Mutations in a minibinder against ribosomal protein bL21

The starting design is an 85-residue minibinder that lays four strands against its target, the large ribosomal subunit protein bL21 from Bacteria candidate phyla. All structures and binding outcomes here are computed predictions, not measurements.

Target sequence: MKKAVITTGGKQYIVAEGDTLQVELLSEDKTVTFEPLLVIDGDKTLVGTPVVTGAKVTAKVDEQDVKTDKVVSIRYKAKKRVHKTRGHRQRKTTITISKIV

Starting binder sequence: GREVAREFYRLLRRNRDNPNARRKLRLLERKGIFLREDDEIQQAERERIRGREYFLILFYSPRTGKNYTILIDRDFRVVAKHETQ

Structure prediction before any mutation:
């Protein structure tokens, strides 16, 4: 099975064709292309310096702007009012890997 | 997955206490690969290439502030290494 490592939004992902994953928010709303850092293609391994030149990971954008669930922290202190730390919703993009060449 | 990451951590721990394995780990460090327990494995998968099993490890090192991608076999031979800031 062909696999690749891509980097986007300061994070790295191991992907294969057909994988659906959430990544850091992307501006694209239909398709996106990545230059992979590493490709495993059968018995061959292609290593980037920093990217594998000529290789391409193409993905469909399934949902461009996905807000994750809020994380709400509640702290209780003796006699003190609870200071509610509002959760920060992370914005993500859901993609499906369509091709790794 | 997390299960593969735990397997890799066990492999590191087992080899940390073995003098012969320490030589292999030092060789990795000379190649710039710092496989320490305080590094954060973000993702790990098993890969099979020409009948040999490898770990594909994505990890972050707080020490260097960099992300690493390595493809490494169970004897700690590195077949691929990449680092990004």

On the binder's first strand, Gln43 and Glu45 meet target Ile14, Glu47 forms a salt bridge with target Lys3, and Ile49 rests against target Ile40 and Asp43. Leu56 and Leu58 on the second strand cover target Val5 and Ile14. The third strand brings Asn67 and Thr69 to target Gln12 and Leu71 to target Ile40, while His82 on the fourth sits by target Leu37, Gly48 and Pro50. Each mutation is made in the running best, initially this design.

1. Q: What does Asp39Ile do in a binder loop? A: It is predicted to be helpful and is carried forward. Neither side chain makes a lasting contact with the target, so the contacts do not explain the gain.

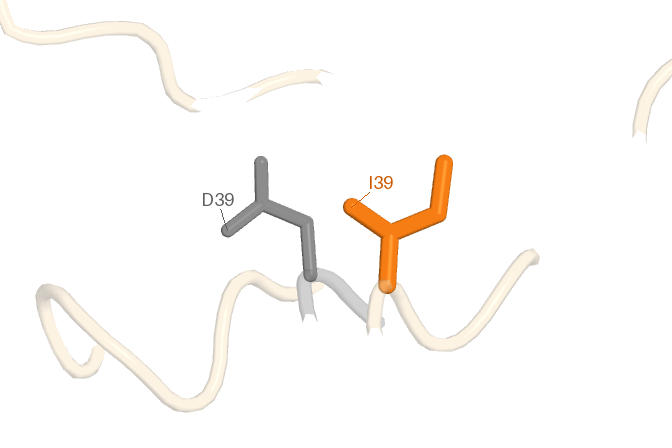
Asp39Ile is shown with the old side chain gray and the new one orange; target residues, blue in close-ups, are too distant to appear here. Each close-up shows one of several predicted models, with close polar atoms joined by dashes; some don't hold up in repeat predictions, and the text doesn't count them.

2. Q: How does His82Trp fare on the fourth strand? A: The mutant ranks lower, and His82 stays. Tryptophan keeps target Leu37 and reaches Leu38 and Val47, but gives up target Pro50 and a hydrogen bond to the Gly48 backbone. Contacts from binder Ile49, Arg50 and Tyr68 also lapse, suggesting that the larger ring shifts the fit.

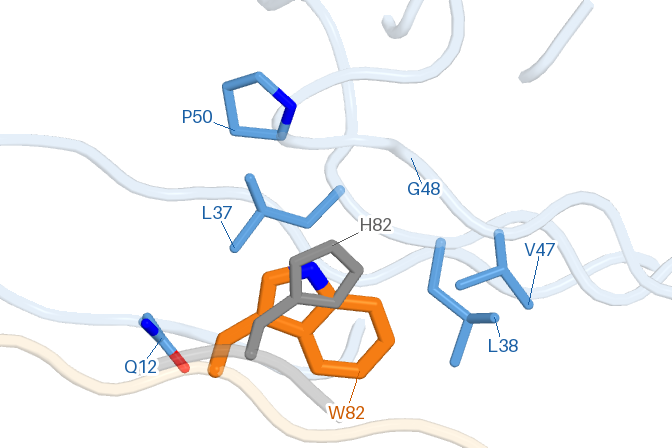
His82Trp is shown near target Leu37, Leu38, Val47, Gly48 and Pro50.

3. Q: What follows from Gln43Ile on the first strand? A: The predicted effect is strongly negative. Glutamine lies against target Ile14 and hydrogen-bonds to its backbone, a bond that an isoleucine side chain cannot make. That loss is a plausible cause, although the mutant cannot be placed reliably on the target.

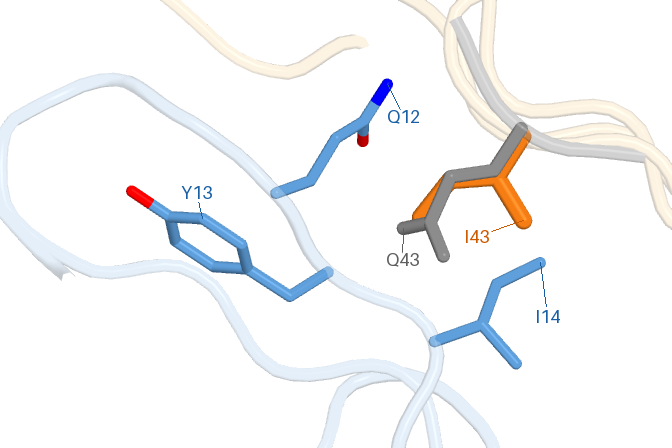
Gln43Ile, laid onto the earlier design's pose, is shown by target Gln12, Tyr13 and Ile14.

4. Q: How does Leu58Phe affect the second strand? A: It gives a far poorer predicted binder. Leucine nestles among target Val5, Gln12, Tyr13 and Ile14, whereas the mutant has no dependable bound arrangement. The aromatic ring may be too bulky for this space.

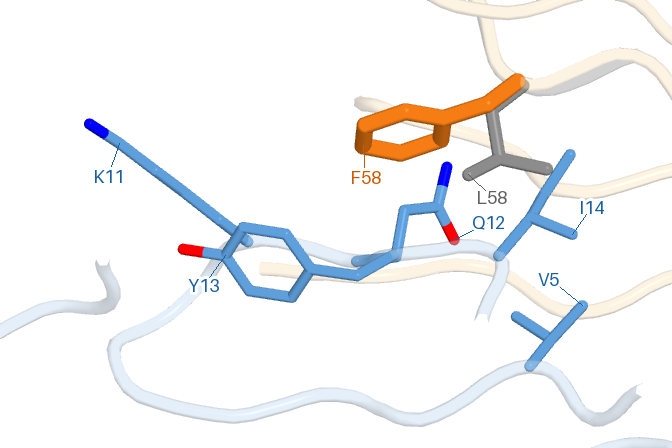
Leu58Phe, laid onto the earlier design's pose, is shown among target Val5, Gln12, Tyr13 and Ile14.

5. Q: What about Leu71Lys on the third strand? A: It is computed to be highly unfavorable. Leucine makes a nonpolar contact with target Ile40, and with lysine the binder's placement becomes uncertain. A charge is probably costly against this hydrophobic surface.

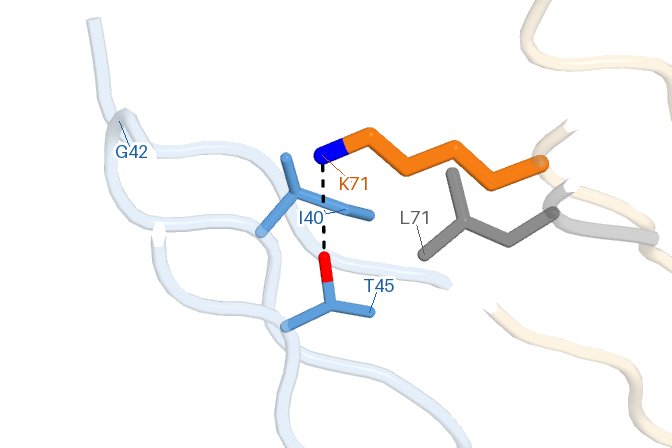
Leu71Lys is shown with target Ile40, Gly42 and Thr45.

6. Q: Where does Thr69Ser, on the same strand, rank? A: It ranks higher and joins Asp39Ile in the running best. Serine retains the hydroxyl and the hydrogen bond to target Gln12, while the contact with target Val5 goes, as does a backbone hydrogen bond from binder Tyr68 to target Gln12. Removing the methyl may relieve crowding, but the contacts alone do not account for the gain.

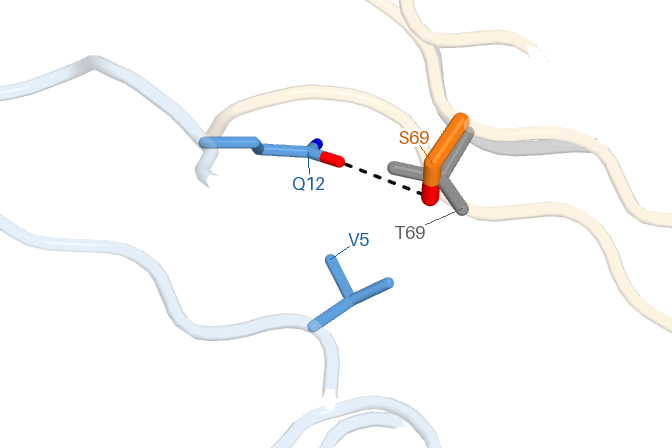
Thr69Ser is shown beside target Val5 and Gln12.

7. Q: How does Leu58Phe fare with Ser69 present? A: It is again predicted to be very harmful. Leucine here touches target Gln12, Tyr13 and Ile14, and phenylalanine once more leaves no trustworthy complex. Trimming binder position 69 apparently does not make room for the ring.

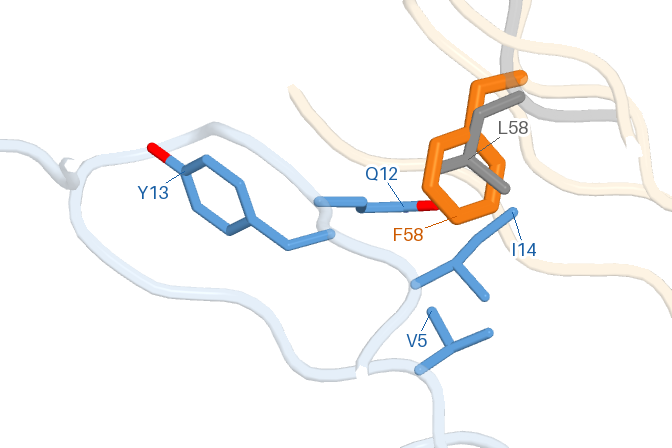
Leu58Phe is shown with target Val5, Gln12, Tyr13 and Ile14.

8. Q: What is the effect of Ala80Gly on the fourth strand? A: The mutant ranks far lower. Alanine's methyl rests on target Val47, which glycine hardly reaches, and the salt bridge from binder Glu45 to target Lys3 disappears. Glycine's flexibility may also loosen the strand.

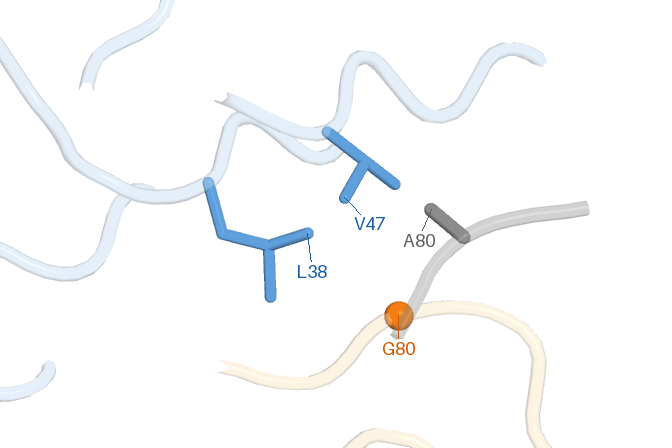
Ala80Gly is shown near target Leu38 and Val47.

9. Q: What does Leu56Val do on the second strand? A: Its predicted effect is strongly negative. Leucine spans target Val5 and Ile14, but valine reaches only Ile14, and binder Leu71 parts from target Ile40. This position seems to need leucine's length to complete the hydrophobic patch.

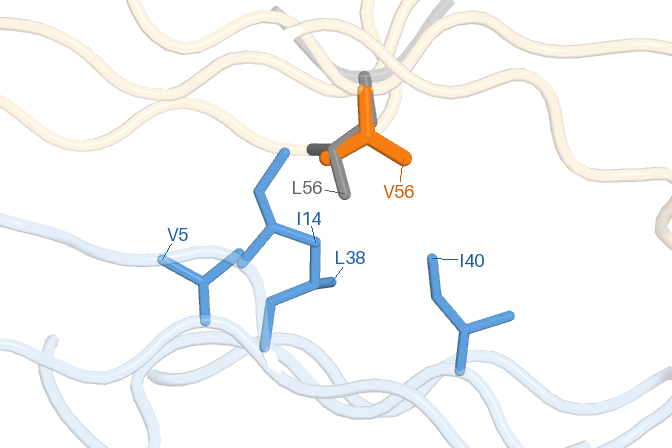
Leu56Val is shown among target Val5, Ile14, Leu38 and Ile40.

10. Q: How does Gln43His compare with the running best? A: It is a much poorer predicted binder. Histidine still leans on target Ile14 but lacks the hydrogen bond to its backbone. Being polar appears insufficient without glutamine's reach and geometry.

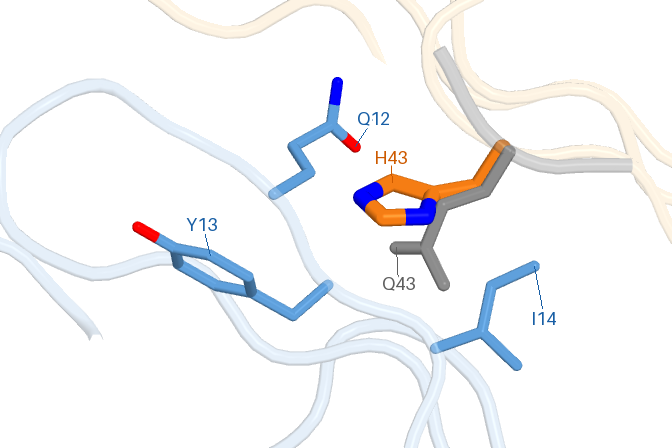
Gln43His is shown by target Gln12, Tyr13 and Ile14.

11. Q: What comes of Asn67Leu on the third strand? A: It is computed to be very unfavorable. Asparagine only grazes target Gln12, and leucine only grazes Gly10 and Gln12, so local contacts explain little. The cost may lie elsewhere, as binder Glu45 loses its salt bridge to target Lys3, Ala80 its contact with target Val47, and His82 its bond to the target Leu37 backbone.

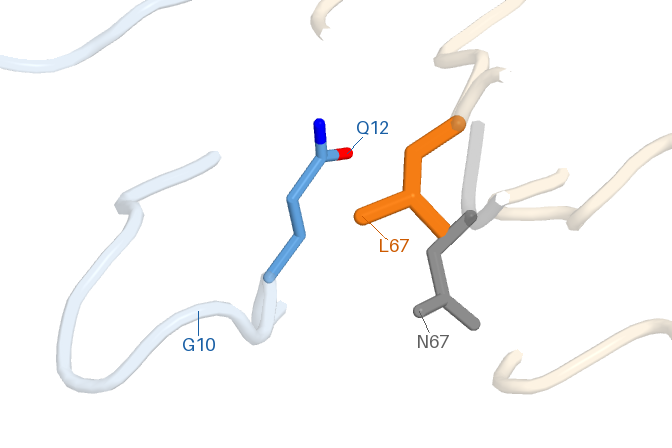
Asn67Leu is shown near target Gly10 and Gln12.

12. Q: Where does Gln43Tyr rank? A: It ranks far lower. Tyrosine touches target Ile14 without bonding to its backbone, the same shortfall as histidine. Binder Glu45 loses target Lys3 and Ile14, and binder Glu47 no longer rests against Lys3. A new backbone hydrogen bond from binder Ser69 to target Gln12 evidently does not compensate.

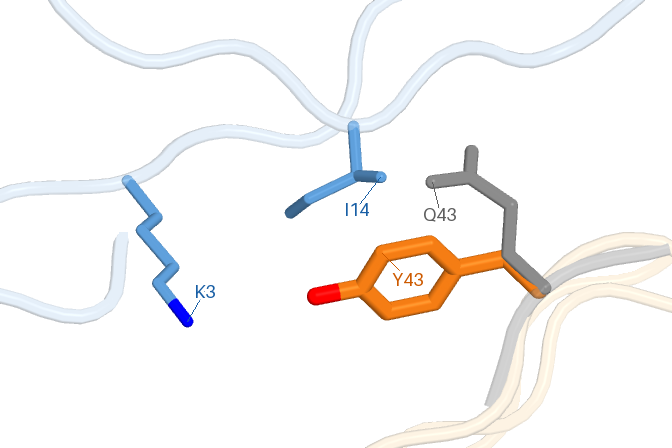
Gln43Tyr is shown with target Lys3 and Ile14, with the old binder laid onto the new pose.

13. Q: What does His82Trp do with Ser69 present? A: It is predicted to be very harmful. Histidine hydrogen-bonds to the backbone of target Leu37, Gly48 and Pro50. Tryptophan keeps the Leu37 and Gly48 bonds but trades Pro50 for Leu38 and Val47, while binder Ile49 and Leu71 leave target Ile40. Both tryptophan mutants lose Pro50 and some Ile40 packing, which may be their shared weakness.

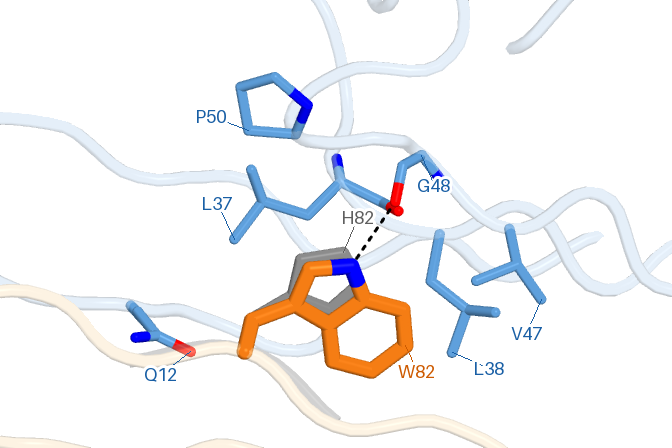
His82Trp is shown among target Leu37, Leu38, Val47, Gly48 and Pro50.

14. Q: How does Ile49Val fare on the first strand? A: The result is a far poorer predicted binder. Valine stays against target Asp43 but no longer meets Ile40, suggesting that isoleucine's extra carbon supplies important hydrophobic contact.

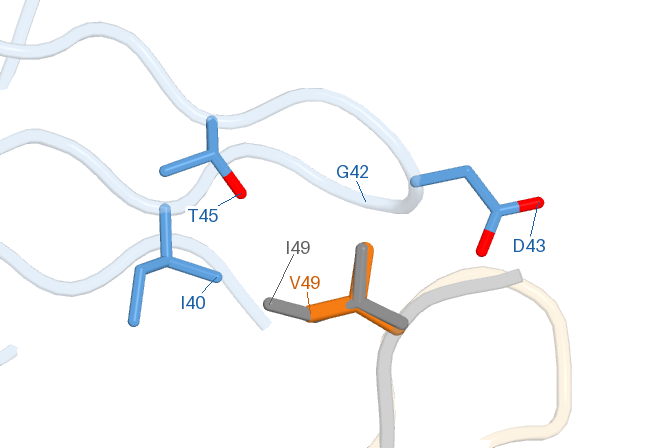
Ile49Val is shown near target Ile40 and Asp43.

15. Q: What follows from Glu45Gly on that strand? A: The predicted effect is sharply negative. Glutamate pairs with target Lys3 and lies against Ile14, whereas glycine holds neither. Losing both charge and packing probably matters, and so may the more flexible backbone.

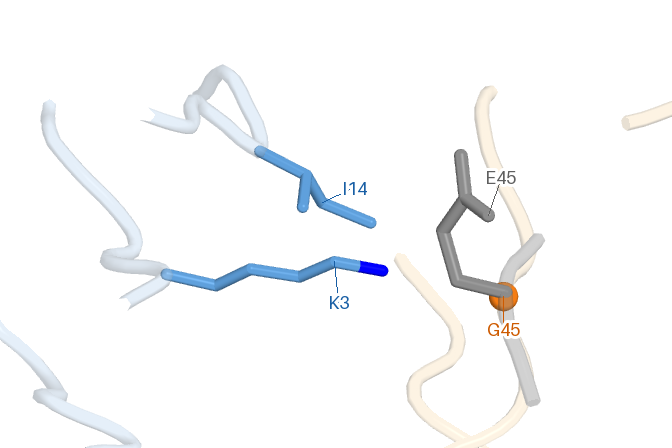
Glu45Gly is shown with target Lys3 and Ile14.

16. Q: What does Leu35Ile do in a binder loop? A: It is computed to be strongly unfavorable. Neither residue engages the target steadily, yet binder Glu45 loses its salt bridge to target Lys3 and binder His82 its bond to the target Leu37 backbone. An indirect effect through the binder's fold is possible.

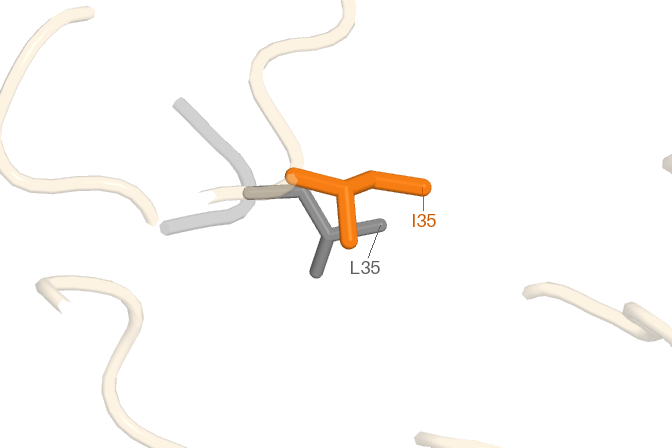
Leu35Ile is shown with no target residue close enough to draw.

17. Q: How does Leu58Val fare on the second strand? A: It is a better predicted binder and is kept. Valine retains target Gln12 and Ile14 while releasing Tyr13, and the backbones of binder Ser69 and His82 gain hydrogen bonds to target Gln12. A smaller side chain may let the strands settle closer, consistent with the poor showing of phenylalanine.

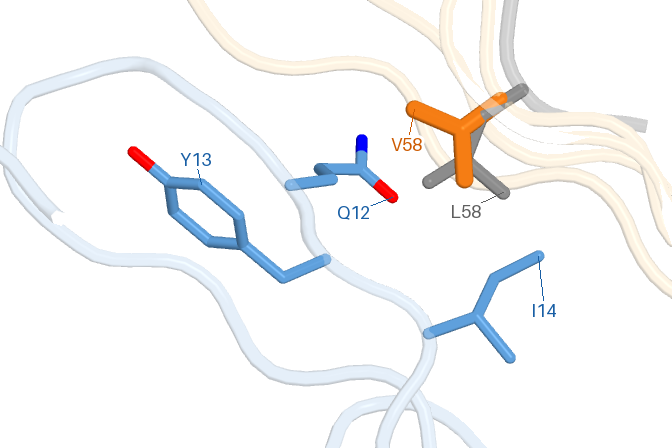
Leu58Val is shown beside target Gln12, Tyr13 and Ile14.

The overall best design is Asp39Ile/Leu58Val/Thr69Ser, which ranks far higher than the start and has a confidently predicted interface.

Final binder sequence: GREVAREFYRLLRRNRDNPNARRKLRLLERKGIFLREDIEIQQAERERIRGREYFLIVFYSPRTGKNYSILIDRDFRVVAKHETQ

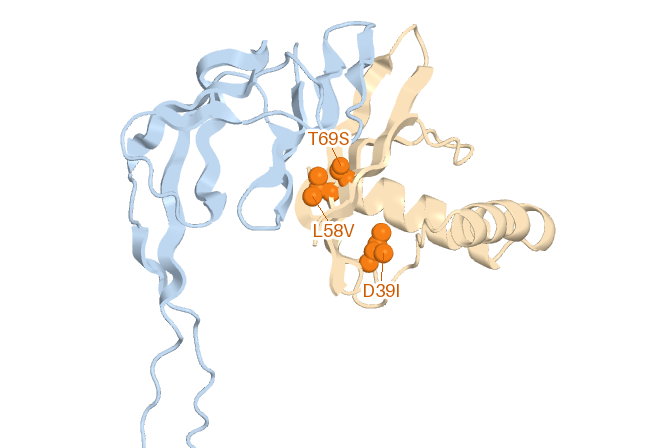
The final complex is shown with the target pale blue, the binder pale orange and the side chains of Asp39Ile/Leu58Val/Thr69Ser as orange spheres.

The predictions favor a binder that covers target Val5, Ile14, Leu38, Ile40 and Val47 with closely sized nonpolar side chains: isoleucine at binder position 49, leucine at 56 and 71, valine at 58 and alanine at 80. Around them, they favor specific polar partners: Gln43 for the target Ile14 backbone, Glu45 for target Lys3 (alongside the unvaried Glu47), Ser69 for target Gln12, and His82 for the target backbone at Leu37, Gly48 and Pro50. Away from the interface, they prefer binder Ile39 and Leu35, for unclear reasons.

In the binder, the predictions argue against larger rings at 58 and 82, shortening 49 or 56, glycine at 45 or 80, lysine at 71, leucine at 67, and replacements for Gln43 that give up its hydrogen bond. Size is best judged site by site, since the same leucine-to-valine change is predicted to help at 58 and to do great harm at 56.